Reshaping an antibody against a DUF370 protein

A lysine on a loop of the target stood out in the starting model, held between aspartates from both antibody chains and flanked by serines. The target was a DUF370 domain-containing protein from Isachenkonia alkalipeptolytica, and the binder was an antibody Fv. Every structure and binding outcome here was computed, and nothing was measured.

Target sequence: MKKGYNSKIGGNPLYIHLGGNAIVSSRDLLYIFDVKAFHQSKVNRELLRKMEAAGRVVTLEKGKSRSVIFIKRKNQPITIYYSPITAFTLLRRRNQYK

Starting design: VH: QVQLQESGPGLVKPSETLSLTCTVSGGSVSSSSNDWGWIRQPPGKGLEWIGSISHSGSTSYNPSLKSRVTISVDTSKNQFSLKMNSMTAADTAVYYCAREPKPTPKPDGPPVEGTFDYWGQGTLVTVSS VL: QSALTQPPSVSGAPGQRVAISCTGSSADDDYETVVHWYQQLPRTAPKLLIYGEKNRASGVPDRFSGSQSGTSASLVITGLQPEDEADYFCQSYNYITDTSVFGTGTKVTVL

Here is the predicted structure of the unmutated complex.
């Protein structure tokens, strides 16, 4: 993500760096959660378990995670990423045109 | 196809440092597809995860052991290693190295993270005066 | 992180069904995750048996099955065979802390 990521459309960047080596299109980003807030909901924990069992959950960097990110690519199931970057920072990256 | 083999001393004196090495064949420790772990088992008892390391050298450790454990990777020898300081009789155990797959999300569901799918045969480390 | 509690032992005759529970501590259950299972035959290394709650690893017979509800998981062996006599461990991975914990282990005895 860091290399060459300066393109923007309509005030939002085209691509967002999620941590590790993961760079995603801003159009594919559905949700960003603080990791602790995400895990307080029983419904979210049940969803996580189902997504884990389907192989759709990935930790981006070794070490503690700070955020949970939902990605939906065209014609693909949702993928969940755990990132060491805070939800606050990721939201700023999504909206940094300001 | 991937094989792991532990090596190191079988006997360690109290208060000294354990140093073990895991040699990987049929695969590469530098691959971003896997993390690598150390697990131990005291005789007649259960399994305890010690820690894991990524291809880039990032680590995660069991909180109860973190203060005295260091895991490192040597890509030139295709090895990863465990050092554990201040050994006591309670640390007598069979020590295993294992592969921890790190799948990339795919439409058809790759393996789940956090499993240990290939294991070495284990090496007994006895802590005795 | 949570402890995973298993019964110390279970037993059954050949052909019978045995079940092994794996239960997270309620004091540490602010995180529910998928449970994996390992078989350890006598004097050998553990072998991944069930991953992702209910998926059998390569070469694992279909008489082994896993299930999970809430903070509790179960490994079921139907048609128990003498070669199933082993220790069985559950394990979970915490996505928040990037840590793993193994269950206390269950010895299966074939009578």
């Amino acid at each position: 993500m860091k290399k060459g990521y300066n393109s923007k459309i309509g005030g939002n960047p085209l691509y967002i760096h999620l941590g590790g080596n993961a760079i995603v299109s801003s159009r594919d980003l559905l949700y960003i959660f603080d990791v602790k807030a995400f895990h307080q909901s029983k419904v979210n924990r049940e969803l996580l378990r189902k997504m884990e069992a389907a192989g759709r959950v990935v930790t981006l960097e070794k070490g503690k995670s700070r955020s949970v990110i939902f990605i939906k690519r065209k014609n693909q199931p949702i993928t969940i990423y755990y990132s060491p970057i805070t939800a606050f920072t990721l939201l700023r990256r999504r909206n940094q045109y300001k | 196809q991937v094989q792991l083999q532990e090596s190191g001393p079988g006997l360690v004196k109290p208060s000294e440092t354990l140093s073990l090495t895991c040699t990987v064949s049929g695969g590469s420790v530098s691959s971003s597809s896997n993390d690598w772990g150390w697990i131990r088992q005291p005789p007649g008892k259960g399994l305890e995860w010690i820690g894991s390391i990524s291809h880039s050298g990032s680590t995660s450790y069991n909180p109860s052991l973190k203060s005295r454990v260091t895991i490192s990777v040597d890509t030139s020898k295709n090895q990863f290693s465990l050092k554990m300081n201040s050994m006591t009789a309670a640390d007598t155990a069979v020590y295993y190295c294992a592969r921890e797959p790190k799948p990339t999300p795919k439409p058809d569901g790759p393996p789940v993270e956090g499993t240990f799918d290939y294991w070495g045969q284990g090496t007994l480390v006895t802590v005795s005066s | 992180q949570s402890a995973l509690t298993q019964p110390p032992s279970v037993s059954g005759a050949p052909g019978q069904r045995v079940a092994i529970s794996c239960t997270g501590s309620s004091a540490d259950d602010d995180y529910e995750t998928v449970v994996h299972w390992y078989q350890q035959l006598p004097r050998t290394a553990p072998k991944l048996l069930i991953y992702g709650e209910k998926n059998r690893a390569s070469g694992v017979p279909d008489r082994f099955s896993g299930s999970q509800s809430g903070t509790s998981a179960s490994l079921v062996i139907t048609g128990l065979q003498p070669e199933d006599e082993a220790d069985y461990f559950c394990q979970s991975y915490n996505y928040i802390t990037d840590t793993s914990v193994f269950g206390t282990g269950t010895k299966v005895t074939v009578l």

Numbering runs sequentially along each chain, without an antibody scheme. Binder residues are marked VH or VL, and unmarked residues belong to the target. The lysine was Lys62, and its salt-bridge partners were VH Asp35 and VL Asp98. CDR-H3 lay against the strand carrying Val58 and Thr59, while VL covered helical residues from Val35 to Ala53. At each step, a script mutated the reference, meaning the best design so far.

1. VL Tyr31→Ser removed a CDR-L1 ring that rested on His39. Predicted affinity for the variant stayed about the same, and the reference was kept. The serine found no lasting contact, suggesting that the ring contributed little in this setting.

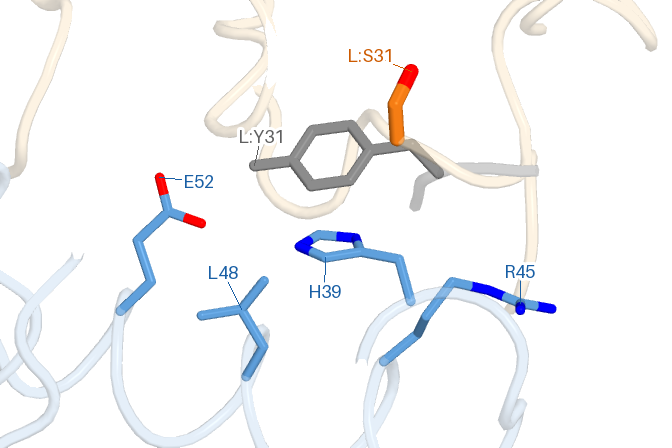
VL Tyr31→Ser near His39 and Arg45, with the old side chain in gray, the new one in orange and target residues in blue. Dashes in these pictures mark polar contacts in a single prediction; a bond that most other predictions lack is treated as absent in the text.

2. VH Ser54→Glu and VH Pro103→Phe replaced a CDR-H2 serine lying against Lys62 and a CDR-H3 proline that grazed Val58. With both introduced, computed affinity fell sharply, and they were dropped. The binder could not be placed reliably, so no contacts were available to explain the loss. Either larger side chain may have crowded the interface.

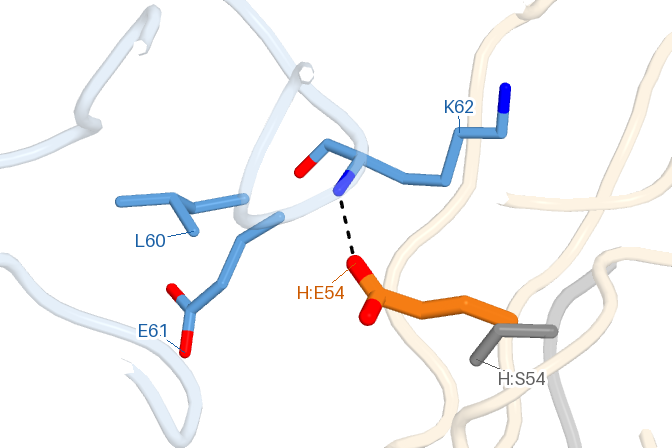
VH Ser54→Glu beside Leu60, Glu61 and Lys62.

3. VH Ile53→Val shortened a CDR-H2 residue that only brushed Lys62. The variant was predicted to bind much as before, so the reference stood. Valine kept the same marginal contact, as might be expected of so conservative a swap, though VH Pro110 came away from Gly55.

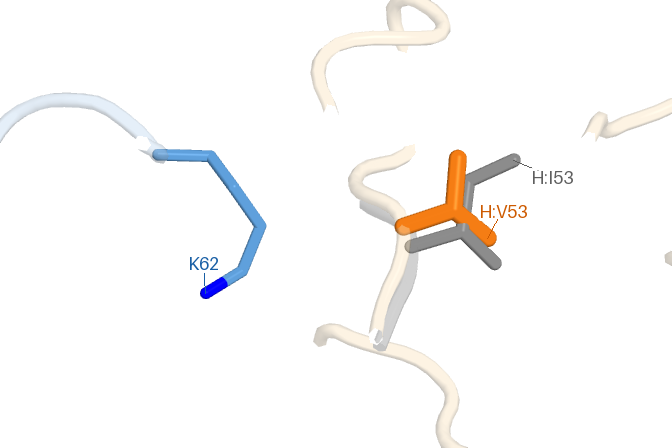
VH Ile53→Val next to Lys62.

4. VH Pro110→Ile changed the CDR-H3 proline resting on Gly55, and VL Thr97→Ser changed a CDR-L3 residue at the fringe of Gly63 and Lys64. Predicted affinity was essentially unchanged, and neither was retained. Both new residues only skimmed those same neighbours, which suggested that these positions bore little load.

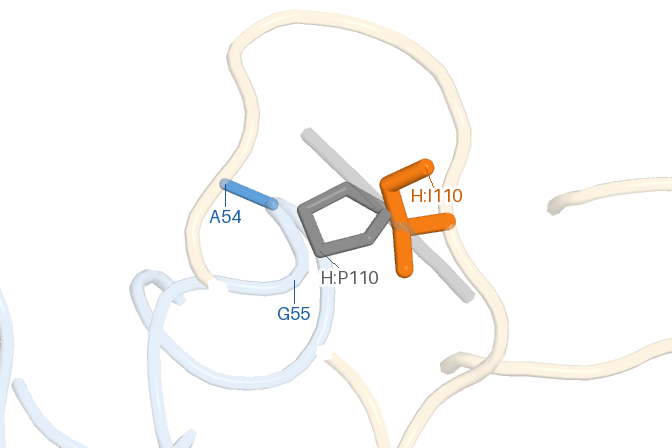
VH Pro110→Ile near Ala54 and Gly55.

5. VH Ser60→Asn enlarged another CDR-H2 serine lining Lys62. With asparagine introduced, modelled affinity fell, and serine stayed. The new side chain still met Lys62, and VH Glu100 gained a salt bridge to that lysine. However, VH Ser58 left Lys62, VH Pro110 left Gly55, and VL Ile96 lost its backbone hydrogen bond with Ser65. The extra bulk may have unsettled the surrounding fit.

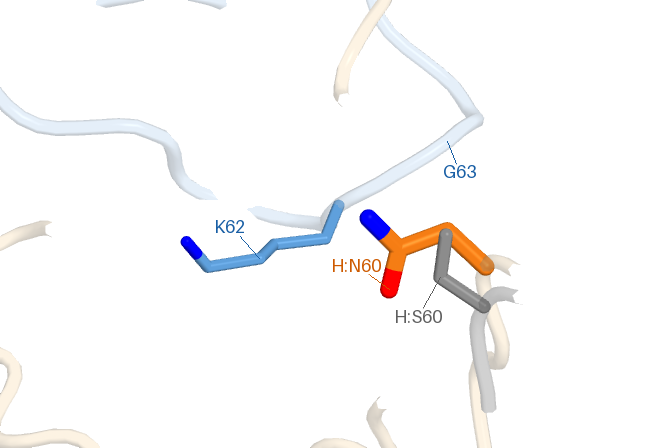
VH Ser60→Asn beside Lys62 and Gly63.

6. VH Ser52→Val in CDR-H2 and VH Pro105→Leu in CDR-H3 altered residues that scarcely reached Lys62 and Arg56, respectively. The variant was predicted to bind more loosely and was discarded. Valine pressed on Lys62, which also gained polar partners, and leucine settled against Arg56, Val58 and Thr79. Yet VH Ser58 left Lys62, and hydrogen bonds from VH Glu113 to the Thr59 side chain and from VL Ile96 to Ser65 disappeared. Those losses plausibly outweighed the added contacts.

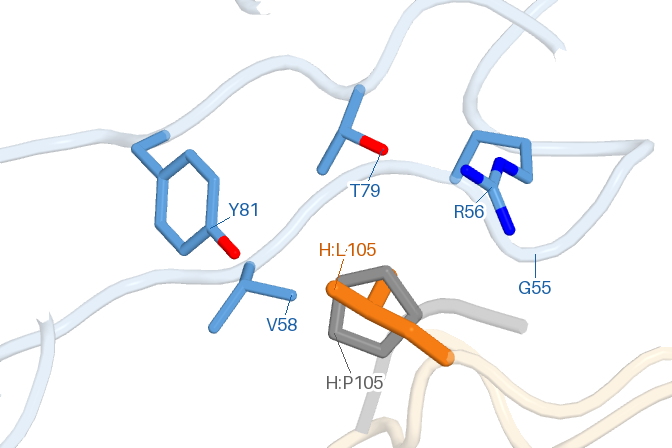
VH Pro105→Leu among Arg56, Val58 and Thr79.

7. VH Lys102→Asn replaced a CDR-H3 lysine hydrogen-bonded to the Thr59 backbone, while VL Tyr31→Phe took the hydroxyl off the ring against His39. Predicted affinity went down steeply, and the pair was rejected. The model gave no trustworthy arrangement of the complex. Since VL position 31 had tolerated serine, asparagine's short reach was a reasonable suspect, although it was never tested alone.

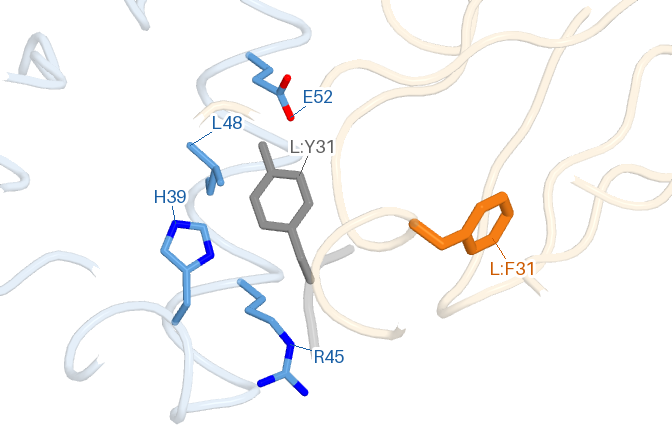
VL Tyr31→Phe near His39 and Arg45, with the variant laid onto the earlier design's pose.

8. VH Thr115→Val swapped a hydroxyl for a methyl at a CDR-H3 position with no stable target contact. With valine introduced, computed affinity rose, and this variant became the reference. Valine made no steady contact either. VH Pro111 took over from VH Pro110 against Gly55, and VL Glu53 lost its salt bridge to Arg49. These shifts did not explain the gain, which may have come indirectly from loop shape.

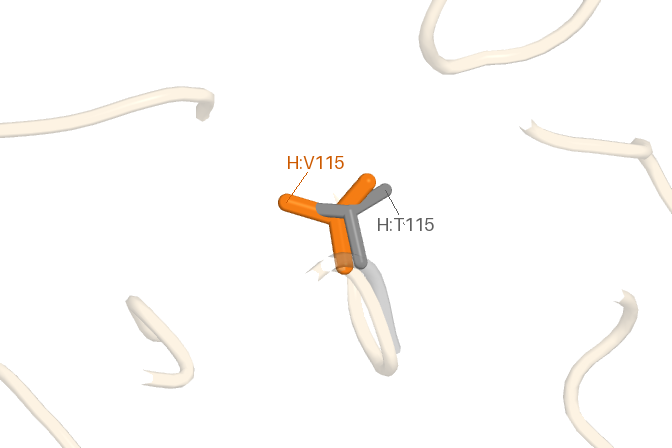
VH Thr115→Val, with no target residue close enough to be drawn.

9. VL Ile96→Tyr changed the CDR-L3 residue that nestled against Val35 and His39 and shared a backbone hydrogen bond with Ser65. The variant was predicted to bind far more loosely, so isoleucine remained. Tyrosine kept the packing and also reached Lys36, but the Ser65 bond was gone. Its large ring probably displaced the backbone, and a restored salt bridge from VL Glu53 to Arg49 did not compensate.

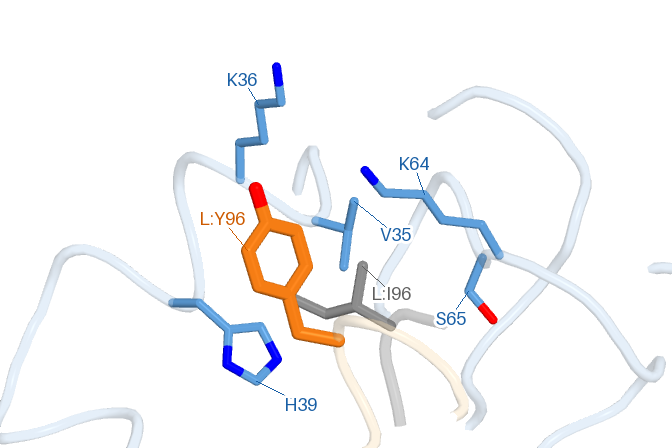
VL Ile96→Tyr among Val35, Lys36, His39 and Ser65.

10. VH Glu113→Asp shortened a CDR-H3 residue that touched Thr59 and bonded to its backbone. Alongside it, VL Asp98→Thr replaced a CDR-L3 residue that paired with Lys62 and bonded to the Gly63 backbone. Predicted affinity went up, and both mutations entered the reference. VH Asp113 hydrogen-bonded to the backbone and side chain of Thr59, while VL Thr98 lay against Thr59 and Lys62 and kept the Gly63 bond. Lys62 traded its VL salt bridge for one with VH Glu100, its backbone bonded to VH Ser58, and VH His55 bonded to Asn21. The shorter acid and neutral threonine may have let this polar network settle, but their effects could not be separated.

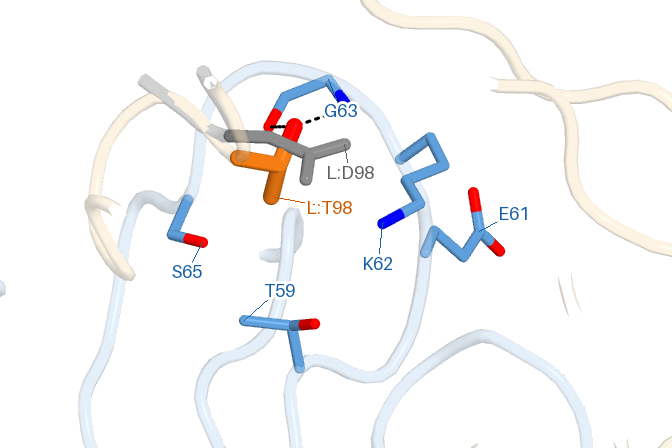
VL Asp98→Thr beside Thr59, Lys62 and Gly63.

11. VH Pro110→Val replaced a proline that was back against Gly55, and VL Ile96→Ala cut down the side chain on Val35 and His39. With the pair introduced, modelled affinity fell, leaving the reference unchanged. Alanine preserved the backbone-to-backbone bond with Ser65 but lost the packing, and valine hardly reached Gly55. Contacts with Val58, Glu52 and Arg45 were lost elsewhere. As VH position 110 had tolerated isoleucine, the alanine seemed the likelier cause.

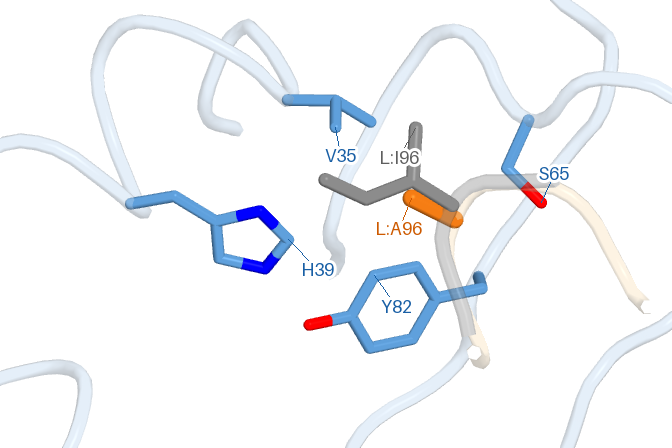
VL Ile96→Ala near Val35, His39 and Ser65.

12. VH Lys102→Arg, at a residue now bonded to both the backbone and side chain of Thr59, was combined with VL Ile96→Ala at the Val35 and His39 patch. This variant was predicted to bind more loosely and was set aside. Arginine bonded to the backbones of Thr59 and Leu60, while alanine again held only Ser65. Contacts with Asn21, Arg49 and Lys62 also dropped away. The vacated patch was a plausible link between this loss and the previous one.

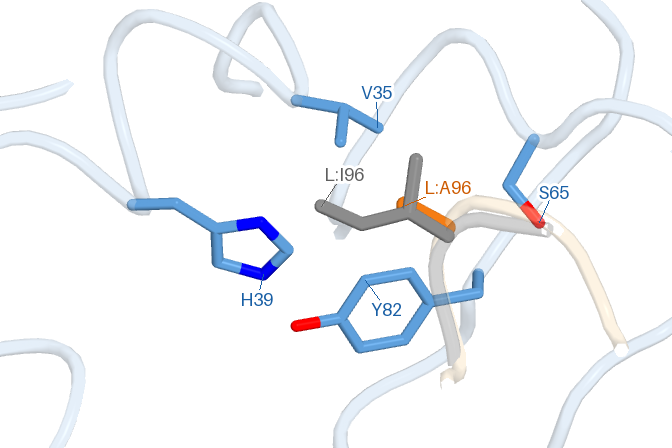
VL Ile96→Ala with Val35, His39, Ser65 and Tyr82.

13. VH Lys102→Arg, at the same Thr59 partner, came with VL Glu32→Ile, which replaced a CDR-L1 residue resting on Arg45. Predicted affinity went up, making this the new reference. Arginine kept the Thr59 backbone bond, and isoleucine merely grazed Arg49. VH Asp113 gained packing against Thr59, though VH His55 lost Asn21 and VL Tyr93 lost contacts with Thr59 and Lys62. The contacts offered no clear explanation, and neither mutation could be credited alone. The result did cast more suspicion on the alanine in step 12.

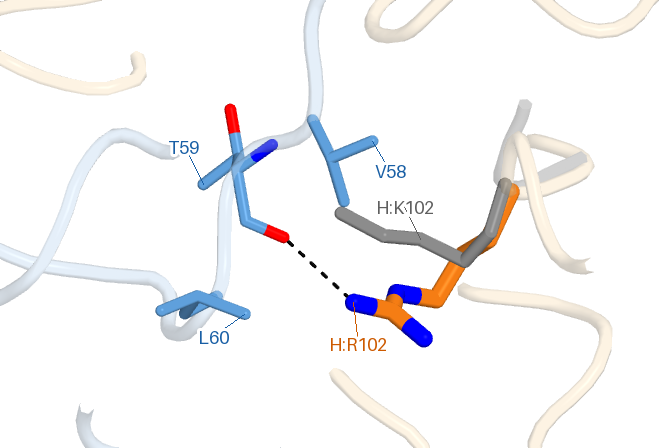
VH Lys102→Arg along Val58, Thr59 and Leu60.

14. VL Asn55→Tyr enlarged a CDR-L2 residue on the edge of Ala53, and VL Ile96→Ala trimmed the partner of Val35 and His39. With both introduced, computed affinity fell sharply, and neither was kept. Tyrosine remained peripheral, and alanine retained only the Ser65 bond. VH Asp113 lost its Thr59 packing, while VL Asp28 gained a salt bridge to Arg45. The missing isoleucine probably mattered again, although the tyrosine may have added to the cost.

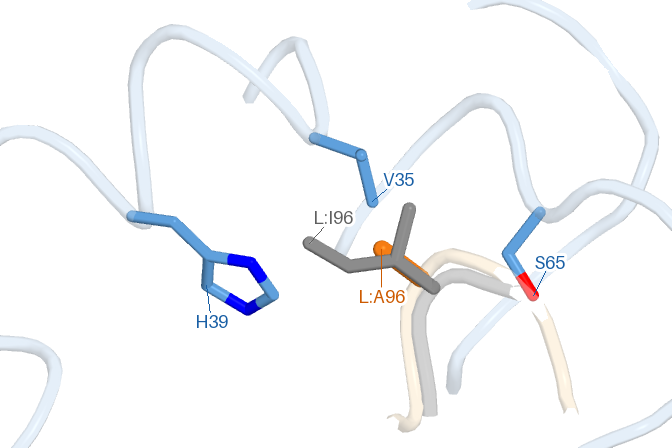
VL Ile96→Ala facing Val35, His39 and Ser65.

15. VH Pro103→Ile and VH Asp113→Ile replaced a proline now packed against Val58 and the aspartate bonded to Thr59. The variant was predicted to bind much more loosely and was rejected. Both isoleucines touched Val58, and VH Ile113 also met Thr59, but the aspartate's hydrogen bonds vanished. A hydrocarbon side chain cannot satisfy a strand's exposed polar groups, which likely hurt despite a new bond from VH Arg102 to the Leu60 backbone.

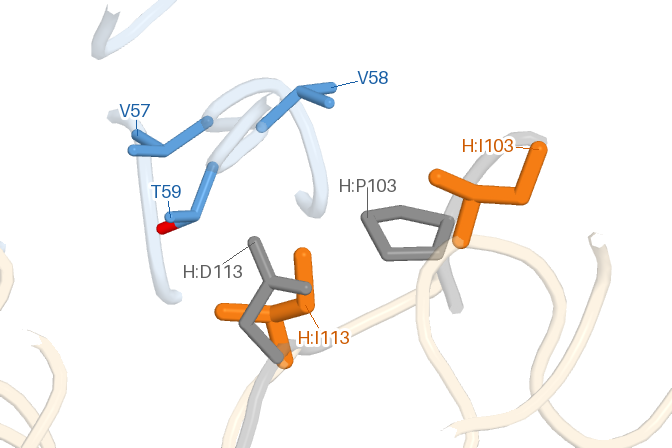
VH Asp113→Ile and VH Pro103→Ile beside Val57, Val58 and Thr59.

16. VL Tyr95→His changed a CDR-L3 ring seated against Glu52, Val57 and Tyr82, at a residue whose backbone bonded to Ser65. Predicted affinity went down, and tyrosine stayed. Histidine kept those contacts and added hydrogen bonds to Glu52 and Thr59. Elsewhere, VH His55 regained Asn21 and VL Gln68 left Arg49. The smaller, more polar ring may have filled the space less well, with its new bonds failing to repay the cost of shedding water.

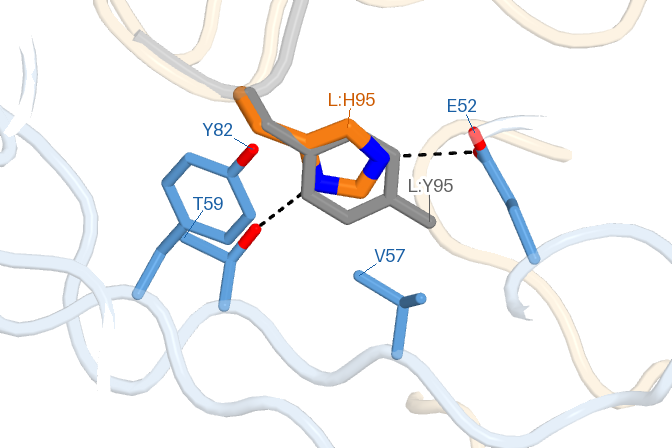
VL Tyr95→His among Glu52, Val57, Thr59 and Tyr82.

17. VH Asp113→Trp and VL Thr98→Trp replaced the aspartate bonded to Thr59 and the threonine contacting Lys62 and Gly63. With the tryptophans introduced, modelled affinity fell steeply, and the reference stood. No dependable binding geometry emerged. Such large rings may simply not have fitted where compact polar residues had sat.

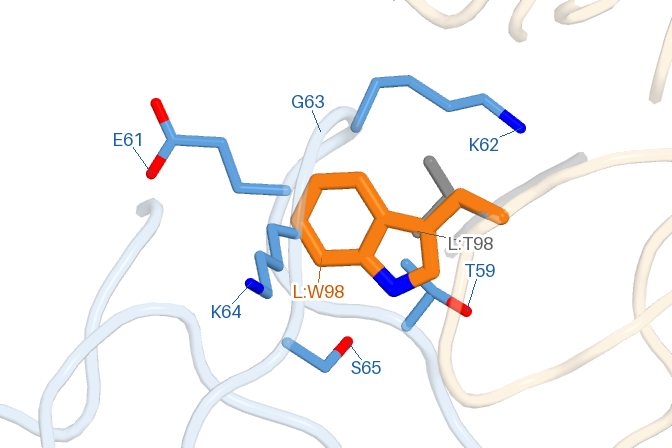
VL Thr98→Trp near Thr59, Lys62 and Gly63, with the variant laid onto the earlier design's pose.

The best design overall came from step 13 and was predicted to bind far better than the start, with a confidently modelled interface. It carried VH Lys102→Arg, VH Glu113→Asp, VH Thr115→Val, VL Glu32→Ile and VL Asp98→Thr.

Final design: VH: QVQLQESGPGLVKPSETLSLTCTVSGGSVSSSSNDWGWIRQPPGKGLEWIGSISHSGSTSYNPSLKSRVTISVDTSKNQFSLKMNSMTAADTAVYYCAREPRPTPKPDGPPVDGVFDYWGQGTLVTVSS VL: QSALTQPPSVSGAPGQRVAISCTGSSADDDYITVVHWYQQLPRTAPKLLIYGEKNRASGVPDRFSGSQSGTSASLVITGLQPEDEADYFCQSYNYITTTSVFGTGTKVTVL

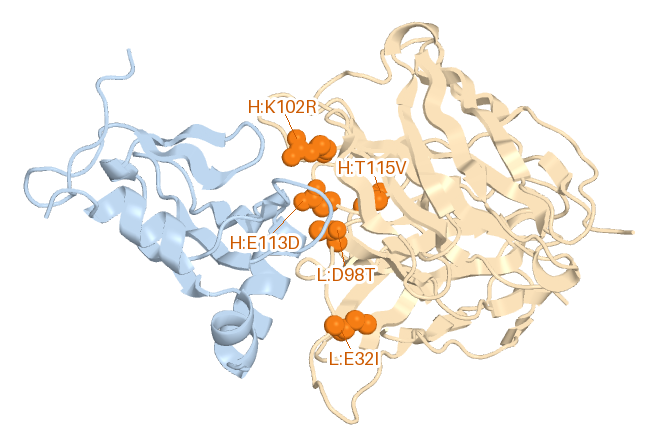
The whole final complex, with the target in pale blue, the binder in pale orange and side chains that differ from the start as orange spheres.

Along the target's strand, the predictions favored polar partners for Thr59: a long, basic side chain at VH 102 and a short acid at VH 113. Around Lys62, they favored salt bridges from VH Asp35 and VH Glu100, small serines in CDR-H2, and a compact VL Thr98 bonded to the Gly63 backbone. Just off the interface, valine was preferred to threonine at VH 115.

On the VL side, the predictions favored isoleucine at VL 96, which covered Val35 and His39 while keeping its backbone bonded to Ser65, and tyrosine at VL 95 against Glu52, Val57 and Tyr82. VL Val34 packed against the neighbouring helix, where VL Asp30 and VL Glu53 paired with Arg45 and Arg49. The predictions argued against adding bulk around Lys62, putting hydrophobic residues at VH 113, using histidine at VL 95, or making VL 96 much larger or smaller, although several of these lessons rested on paired mutations.